The site on this alphaproteobacterial Rap1a immunity protein domain-containing protein poses a mixed problem: a binder has to cover nonpolar helical surface while accommodating charged side chains and exposed loop backbone. The binder here is an antibody Fv. All the structures and outcomes below are computed predictions about the interface, and none has been measured.

Target: MEGRDRYTYVAGIVEGLAHARFVKDAKDTQGRACIYTWFYNDKATIQKIYEAFERYPGTLPGAIVGALAATKCGV

Starting Fv: VH: EVQLQESGTELVKPGASVKISCKASGYTFTEYFMHWVKQRPEQGLEWIGYIDPGNGDTKYNEKFKVKATLTADQSSSTAYMQLNSLTSEDSAVYFCKRNSDILEDGDYWGQGTTLTVSS VL: DIELTQSPSSLSASLGGKVTITCKASQDISRLLGWYQHKPGKGPRLLIHYANHLLPGIPSRFRGSGSGRDYSFSISNLEGGDIATYYCLQYSGTVTFGGGTKLEIK

Here is the predicted structure of the unmutated complex.
Amino acid sequence: MEGRDRYTYVAGIVEGLAHARFVKDAKDTQGRACIYTWFYNDKATIQKIYEAFERYPGTLPGAIVGALAATKCGV
Amino acid sequence: EVQLQESGTELVKPGASVKISCKASGYTFTEYFMHWVKQRPEQGLEWIGYIDPGNGDTKYNEKFKVKATLTADQSSSTAYMQLNSLTSEDSAVYFCKRNSDILEDGDYWGQGTTLTVSS
Amino acid sequence: DIELTQSPSSLSASLGGKVTITCKASQDISRLLGWYQHKPGKGPRLLIHYANHLLPGIPSRFRGSGSGRDYSFSISNLEGGDIATYYCLQYSGTVTFGGGTKLEIK
Repeated sequence: MEGRDRYTYVAGIVEGLAHARFVKDAKDTQGRACIYTWFYNDKATIQKIYEAFERYPGTLPGAIVGALAATKCGV
Repeated sequence: EVQLQESGTELVKPGASVKISCKASGYTFTEYFMHWVKQRPEQGLEWIGYIDPGNGDTKYNEKFKVKATLTADQSSSTAYMQLNSLTSEDSAVYFCKRNSDILEDGDYWGQGTTLTVSS
Repeated sequence: DIELTQSPSSLSASLGGKVTITCKASQDISRLLGWYQHKPGKGPRLLIHYANHLLPGIPSRFRGSGSGRDYSFSISNLEGGDIATYYCLQYSGTVTFGGGTKLEIK
């Protein structure tokens, strides 16, 4: 999976996680906003995600991104 | 190097309040939650709650919602836990803790604050 | 609220032997589970995080495994220095500790 396609793939995971958080929080926007800020406003995040994919190749990408998001934004 | 420095040992009387501090250094204080943990020999380790130092949001273990109040001061990079209406059940060692993410190999705990509640 | 059920609560084993401790979460915690060693008079020492990732300096005779809700921890070639209480910990946002396992070596 090449550069822009790989980024778009991860962004899709993040958008899904953010929406699921919004639903879990009964439409409170704080958790969703944290996930958005973490992914879109911190230039280091995408590289951290790619590094985690390499470190944990047997773990599903959604689980990896979810674990990183939970560390930053809670549940 | 991530360091968490807690306030010193406290000896207090029942019914009083105490405020324990945790000064963070070696990382950006507002980027990580600060957790608090209670340790007693018979009860093991119990999670009290966390604070997001960036915005002040808190989440508490139901058991501690009334007992503990978590705050943070960004300017001093210090998290605080206030414990109210102290009883002998509150005698314990209290730790602040920053979790590592899956890419970090650290374990980030304060040195512990021993609280003794005695008449 | 995420519960961790750690088994057994106590163990007795021989030097050079092997023990296994289990930890079951009340929901999927996505491998955000660690294992601590706690000795009296010392702070807890993190041995393993992310289910099976040993911290630097921890011997490979300590092992972790599991996913989803079901996790295990083992110590092989037991040494006297392994006498301790061991805890699992989940950190998938909140933090929950298991009830602990007290290990004695005969």

Numbering runs sequentially along each chain, with no antibody scheme. Each candidate is compared with the reference, meaning the best design so far, which at first is the starting Fv.

Heavy I102Y produces looser predicted binding than the reference. The CDR-H3 isoleucine rests against target Y56, A67 and L68, with a backbone hydrogen bond to Y56. The tyrosine variant cannot be placed reliably, perhaps because the ring is too bulky for this nonpolar patch.

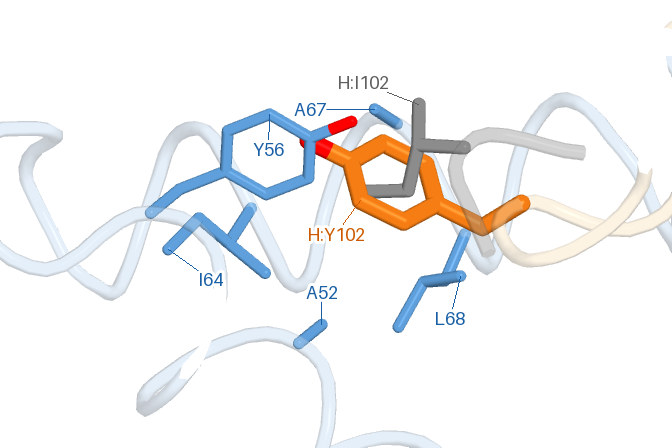
Heavy I102Y by target Y56, A67 and L68, with the old side chain gray, the new one orange and target residues blue. Dashes in these pictures mark polar contacts in a single prediction; the text counts only contacts that most of the models share.

Light Y50E is expected to leave the Fv less able to bind. This CDR-L2 tyrosine lies against target Y56, and with glutamate the binding geometry is uncertain. Trading a ring for a charge plausibly costs aromatic packing.

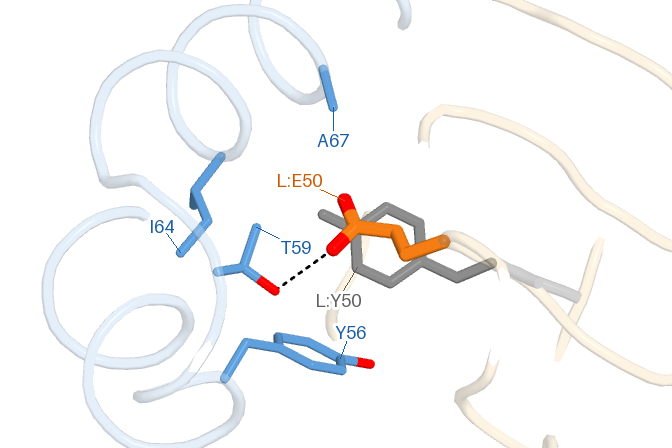
Light Y50E beside target Y56 and T59.

Heavy F33A/D101E seems to hurt predicted binding. F33 in CDR-H1 contacts target C73, while D101 in CDR-H3 forms a salt bridge with target K48 and touches L68 and T71. No dependable pose emerges, and either the lost ring or the longer acid could be responsible.

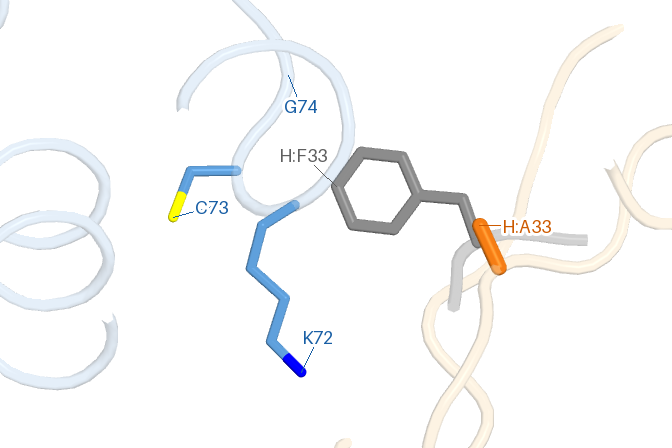
Heavy F33A, overlaid on the earlier pose, near target K72, C73 and G74.

Heavy D52R with light S92W produces far tighter predicted binding. The CDR-L3 serine only grazes target A70 and V75, whereas tryptophan covers both, probably burying more nonpolar surface. Heavy D52 in CDR-H2 has no steady partner, and the arginine lands near target R21, a like-charge pairing that hardly explains a gain. Elsewhere, heavy N99 gains a hydrogen bond to the target T71 backbone and heavy E31 loses its backbone bond with target K72. Neither change is tested alone, and both enter the reference.

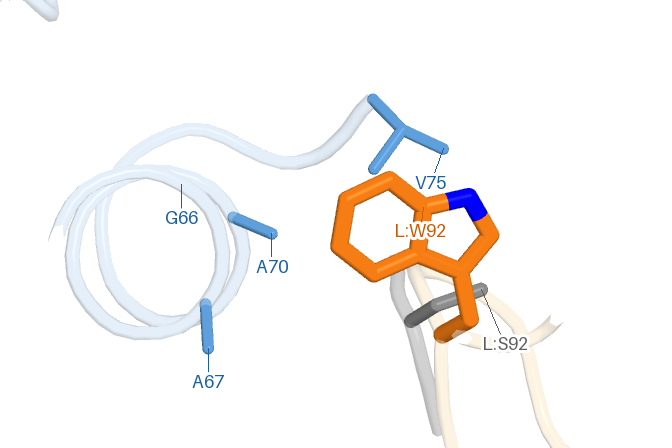
Light S92W beside target A70 and V75.

Heavy I102S is expected to leave the Fv far less able to bind, and the variant has no reliable placement. Small, polar serine presumably cannot replace isoleucine's packing against target Y56, A67 and L68.

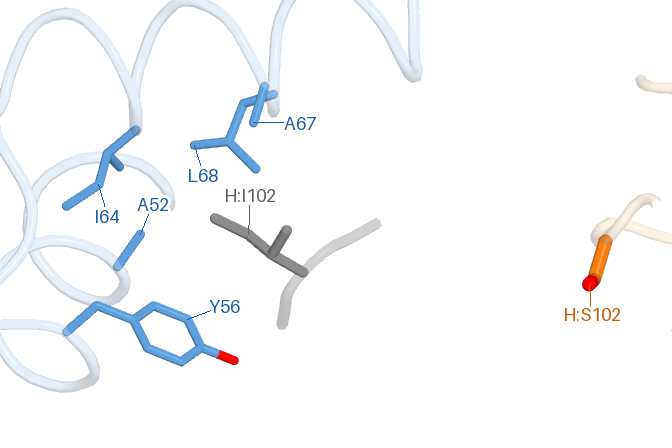
Heavy I102S, overlaid on the earlier pose, near target Y56, A67 and L68.

Heavy R52K/D101E seems to hurt modelled binding. Locally it looks attractive: lysine hydrogen-bonds to the target K72 backbone, and glutamate pairs with both target K48 and K72, though it gives up L68. However, light Y50, H53 and W92 lose contact with target Y56, R55 and A70, respectively. Those losses may outweigh the new polar bonds.

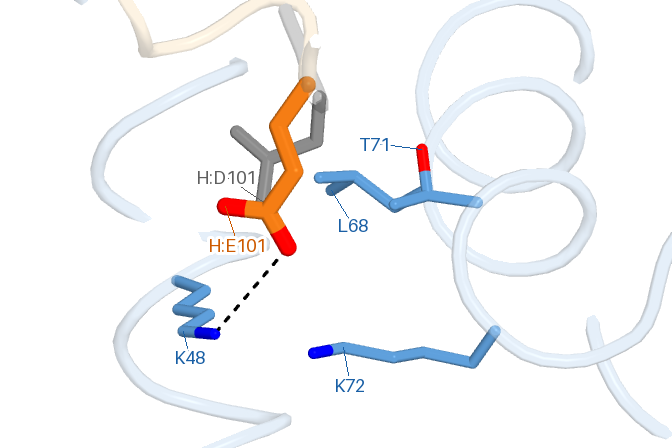
Heavy D101E among target K48, L68, T71 and K72.

Heavy I102N with light R31H produces far looser predicted binding and no trustworthy pose. Light R31 in CDR-L1 only brushes target T59 in this reference, so the polar amide facing target A67 and L68 is the likelier cause, though the two changes are not separated.

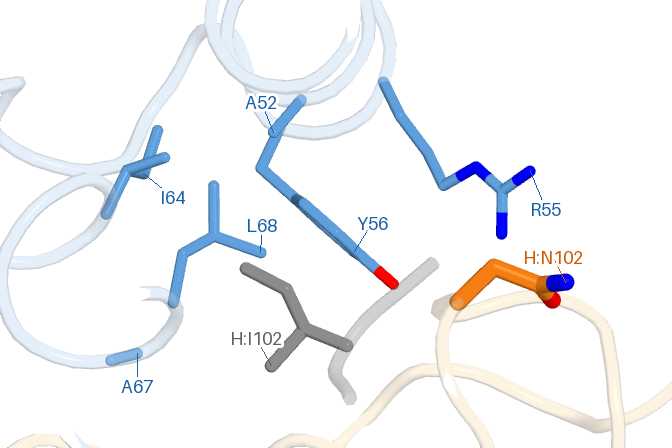
Heavy I102N, overlaid on the earlier pose, near target Y56, A67 and L68.

Light R31N/G93L is expected to leave the Fv much less able to bind. Asparagine, like arginine, only skims target T59. Leucine turns glycine's faint contact with target V75 into real packing, but neighboring light W92 loses target A70 and V75, and light H53 loses target R55. The leucine may be displacing the tryptophan.

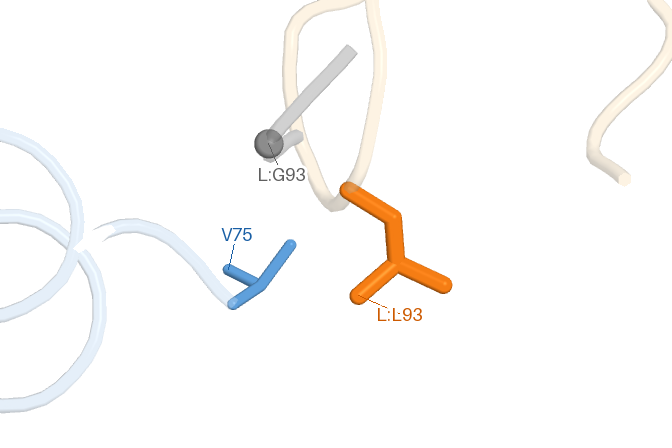
Light G93L beside target V75, with the old binder overlaid on the new pose.

Heavy L103I seems to hurt predicted binding badly. This CDR-H3 leucine nestles among target K48, E51, A52 and R55, with a backbone hydrogen bond to R55. The variant cannot be placed with confidence. Since both side chains are hydrophobic and equally sized, branching next to the backbone is the likely problem.

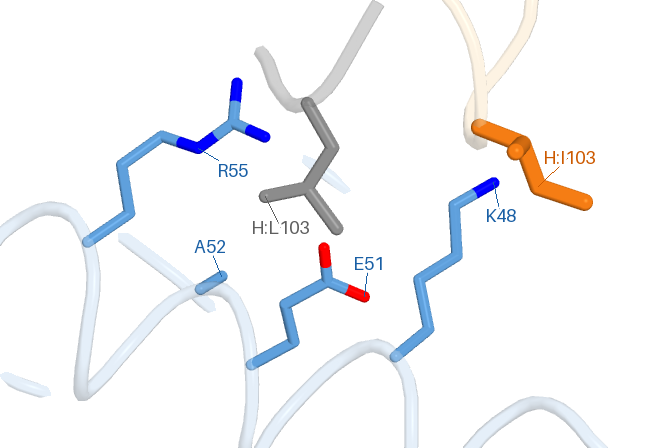
Heavy L103I, overlaid on the earlier pose, among target K48, E51, A52 and R55.

Heavy D105E produces far looser predicted binding. The CDR-H3 aspartate forms a salt bridge with target R55. Glutamate keeps the charge yet leaves the pose unresolved, suggesting that one extra methylene upsets the bridge or the loop.

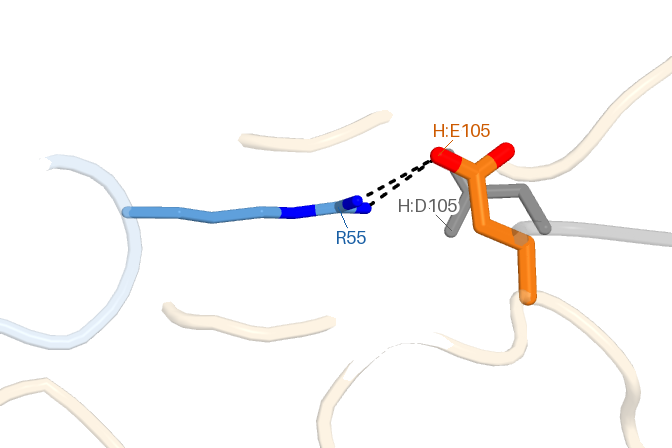
Heavy D105E beside target R55.

Heavy N55L/I102M is expected to leave the Fv less able to bind. Position 55 in CDR-H2 hardly reaches target Q30 either way. Methionine keeps the backbone bond and the contacts with target Y56 and L68, but exchanges A67 for I64. A flexible hydrophobe may fit less snugly here, although N55L could contribute too.

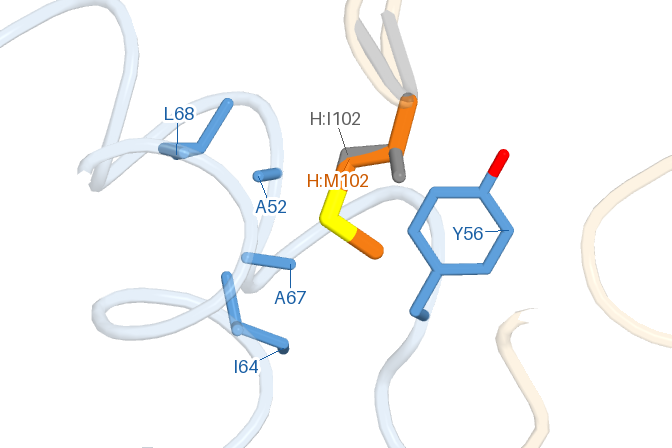
Heavy I102M among target Y56, I64, A67 and L68.

Heavy N99Q with light Y50F seems to help predicted binding. In CDR-H3, glutamine leans against target T71 where asparagine bonded to its backbone. Phenylalanine retains target Y56 and adds T59, suggesting that the ring matters more than the hydroxyl. Heavy F33 gains target T71 and K72, and heavy Y50 hydrogen-bonds to the target V75 backbone. Meanwhile heavy D101 loses target L68 and T71, and light W92 loses target A70. The pair shares the credit and joins the reference.

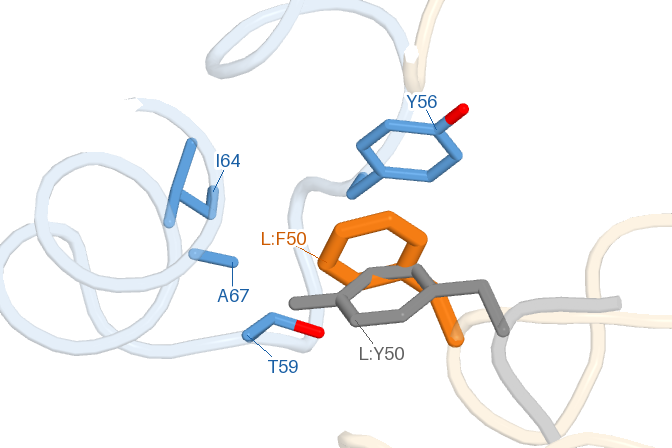
Light Y50F beside target Y56 and T59.

Heavy F33Y/Y50K produces far looser predicted binding. F33 spans target T71 through G74, whereas tyrosine merely grazes G74. Lysine in CDR-H2 drops the bond to target V75 and finds no steady partner. A few contacts appear elsewhere, but heavy K59, heavy L103 and light R31 lose interactions with target V75, R55 and G58, respectively. The hold on the target's C-terminal stretch apparently weakens.

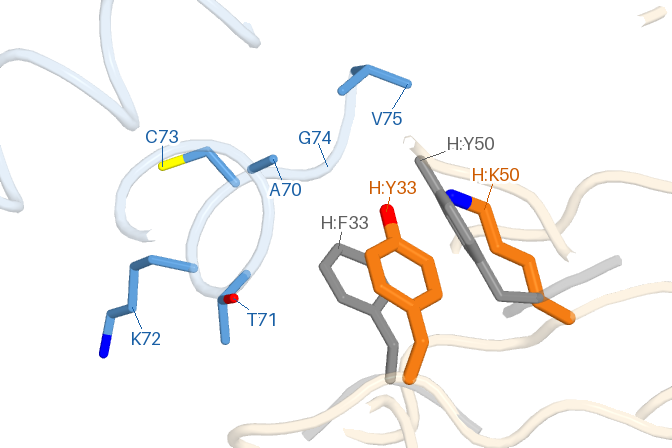
Heavy F33Y/Y50K along target A70 through V75.

Light S30F/F50Y is expected to leave the Fv far less able to bind. Serine in CDR-L1 brushes target T59 and A63, and phenylalanine brushes only A63. The restored tyrosine still meets target Y56 and T59, so local contacts explain little. Despite some gains elsewhere, heavy F33 loses target T71 and heavy Y50 and K59 lose target V75, which may reflect a shifted pose.

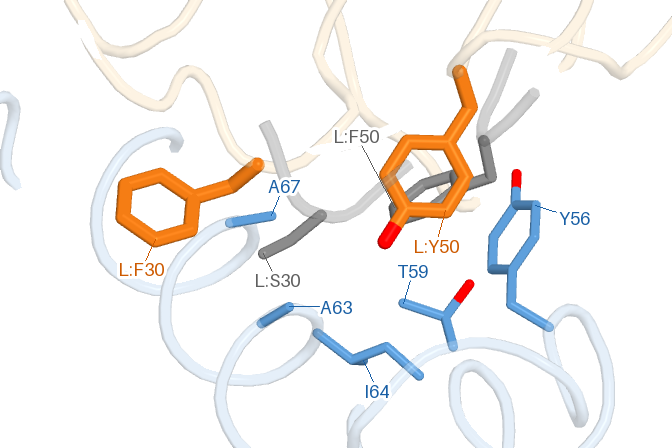
Light S30F/F50Y near target Y56, T59 and A63.

Light G93N seems to help predicted binding and is kept. Glycine and asparagine both make only glancing contact with target V75, so the contacts do not explain the gain.

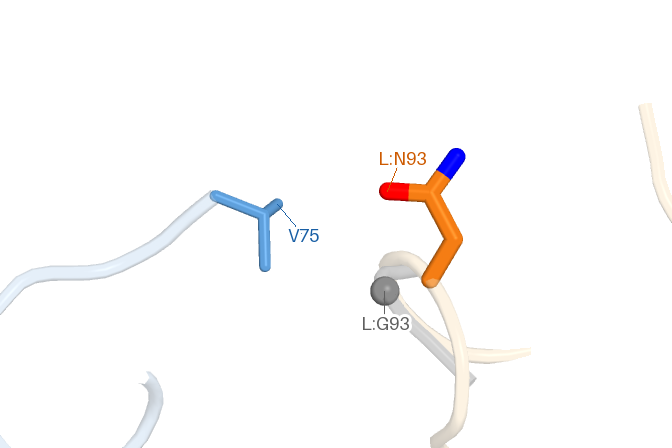
Light G93N beside target V75.

The best design therefore carries heavy D52R/N99Q and light Y50F/S92W/G93N, and is predicted to bind far better than the starting Fv, with a confidently modelled interface.

Final Fv: VH: EVQLQESGTELVKPGASVKISCKASGYTFTEYFMHWVKQRPEQGLEWIGYIRPGNGDTKYNEKFKVKATLTADQSSSTAYMQLNSLTSEDSAVYFCKRQSDILEDGDYWGQGTTLTVSS VL: DIELTQSPSSLSASLGGKVTITCKASQDISRLLGWYQHKPGKGPRLLIHFANHLLPGIPSRFRGSGSGRDYSFSISNLEGGDIATYYCLQYWNTVTFGGGTKLEIK

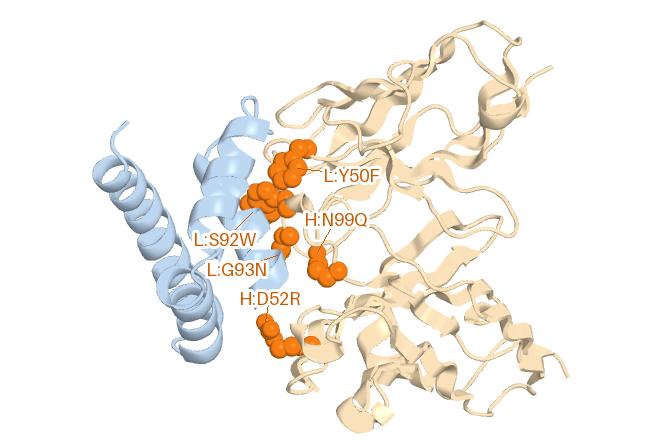
The final complex, with the target pale blue, the binder pale orange and the changed side chains as orange spheres.

For this target, the predictions favor a precisely shaped CDR-H3: isoleucine at heavy 102 against target Y56, A67, L68 and T71, leucine at heavy 103 against target A52 and its charged neighbors, and a short acid at heavy 105 for target R55. They favor an aromatic at light 50, where phenylalanine joins light H49 and H53 around target Y56, while light R31 bonds to target G58 and T59. Along the target's C-terminal stretch, heavy F33 and Q99 supply packing, and heavy Y50 and R52 supply hydrogen bonds to the backbone. Asparagine is favored at light 93. Light W92 arrives in a strongly favored pair, although it is not among the final design's main contacts.

The predictions argue against polar or oversized residues at heavy 102, an acid at light 50 and even conservative swaps at heavy 103 and 105. Lengthening heavy D101, replacing heavy F33 or Y50 and putting leucine at light 93 also look unfavorable, though that evidence comes only from combined changes.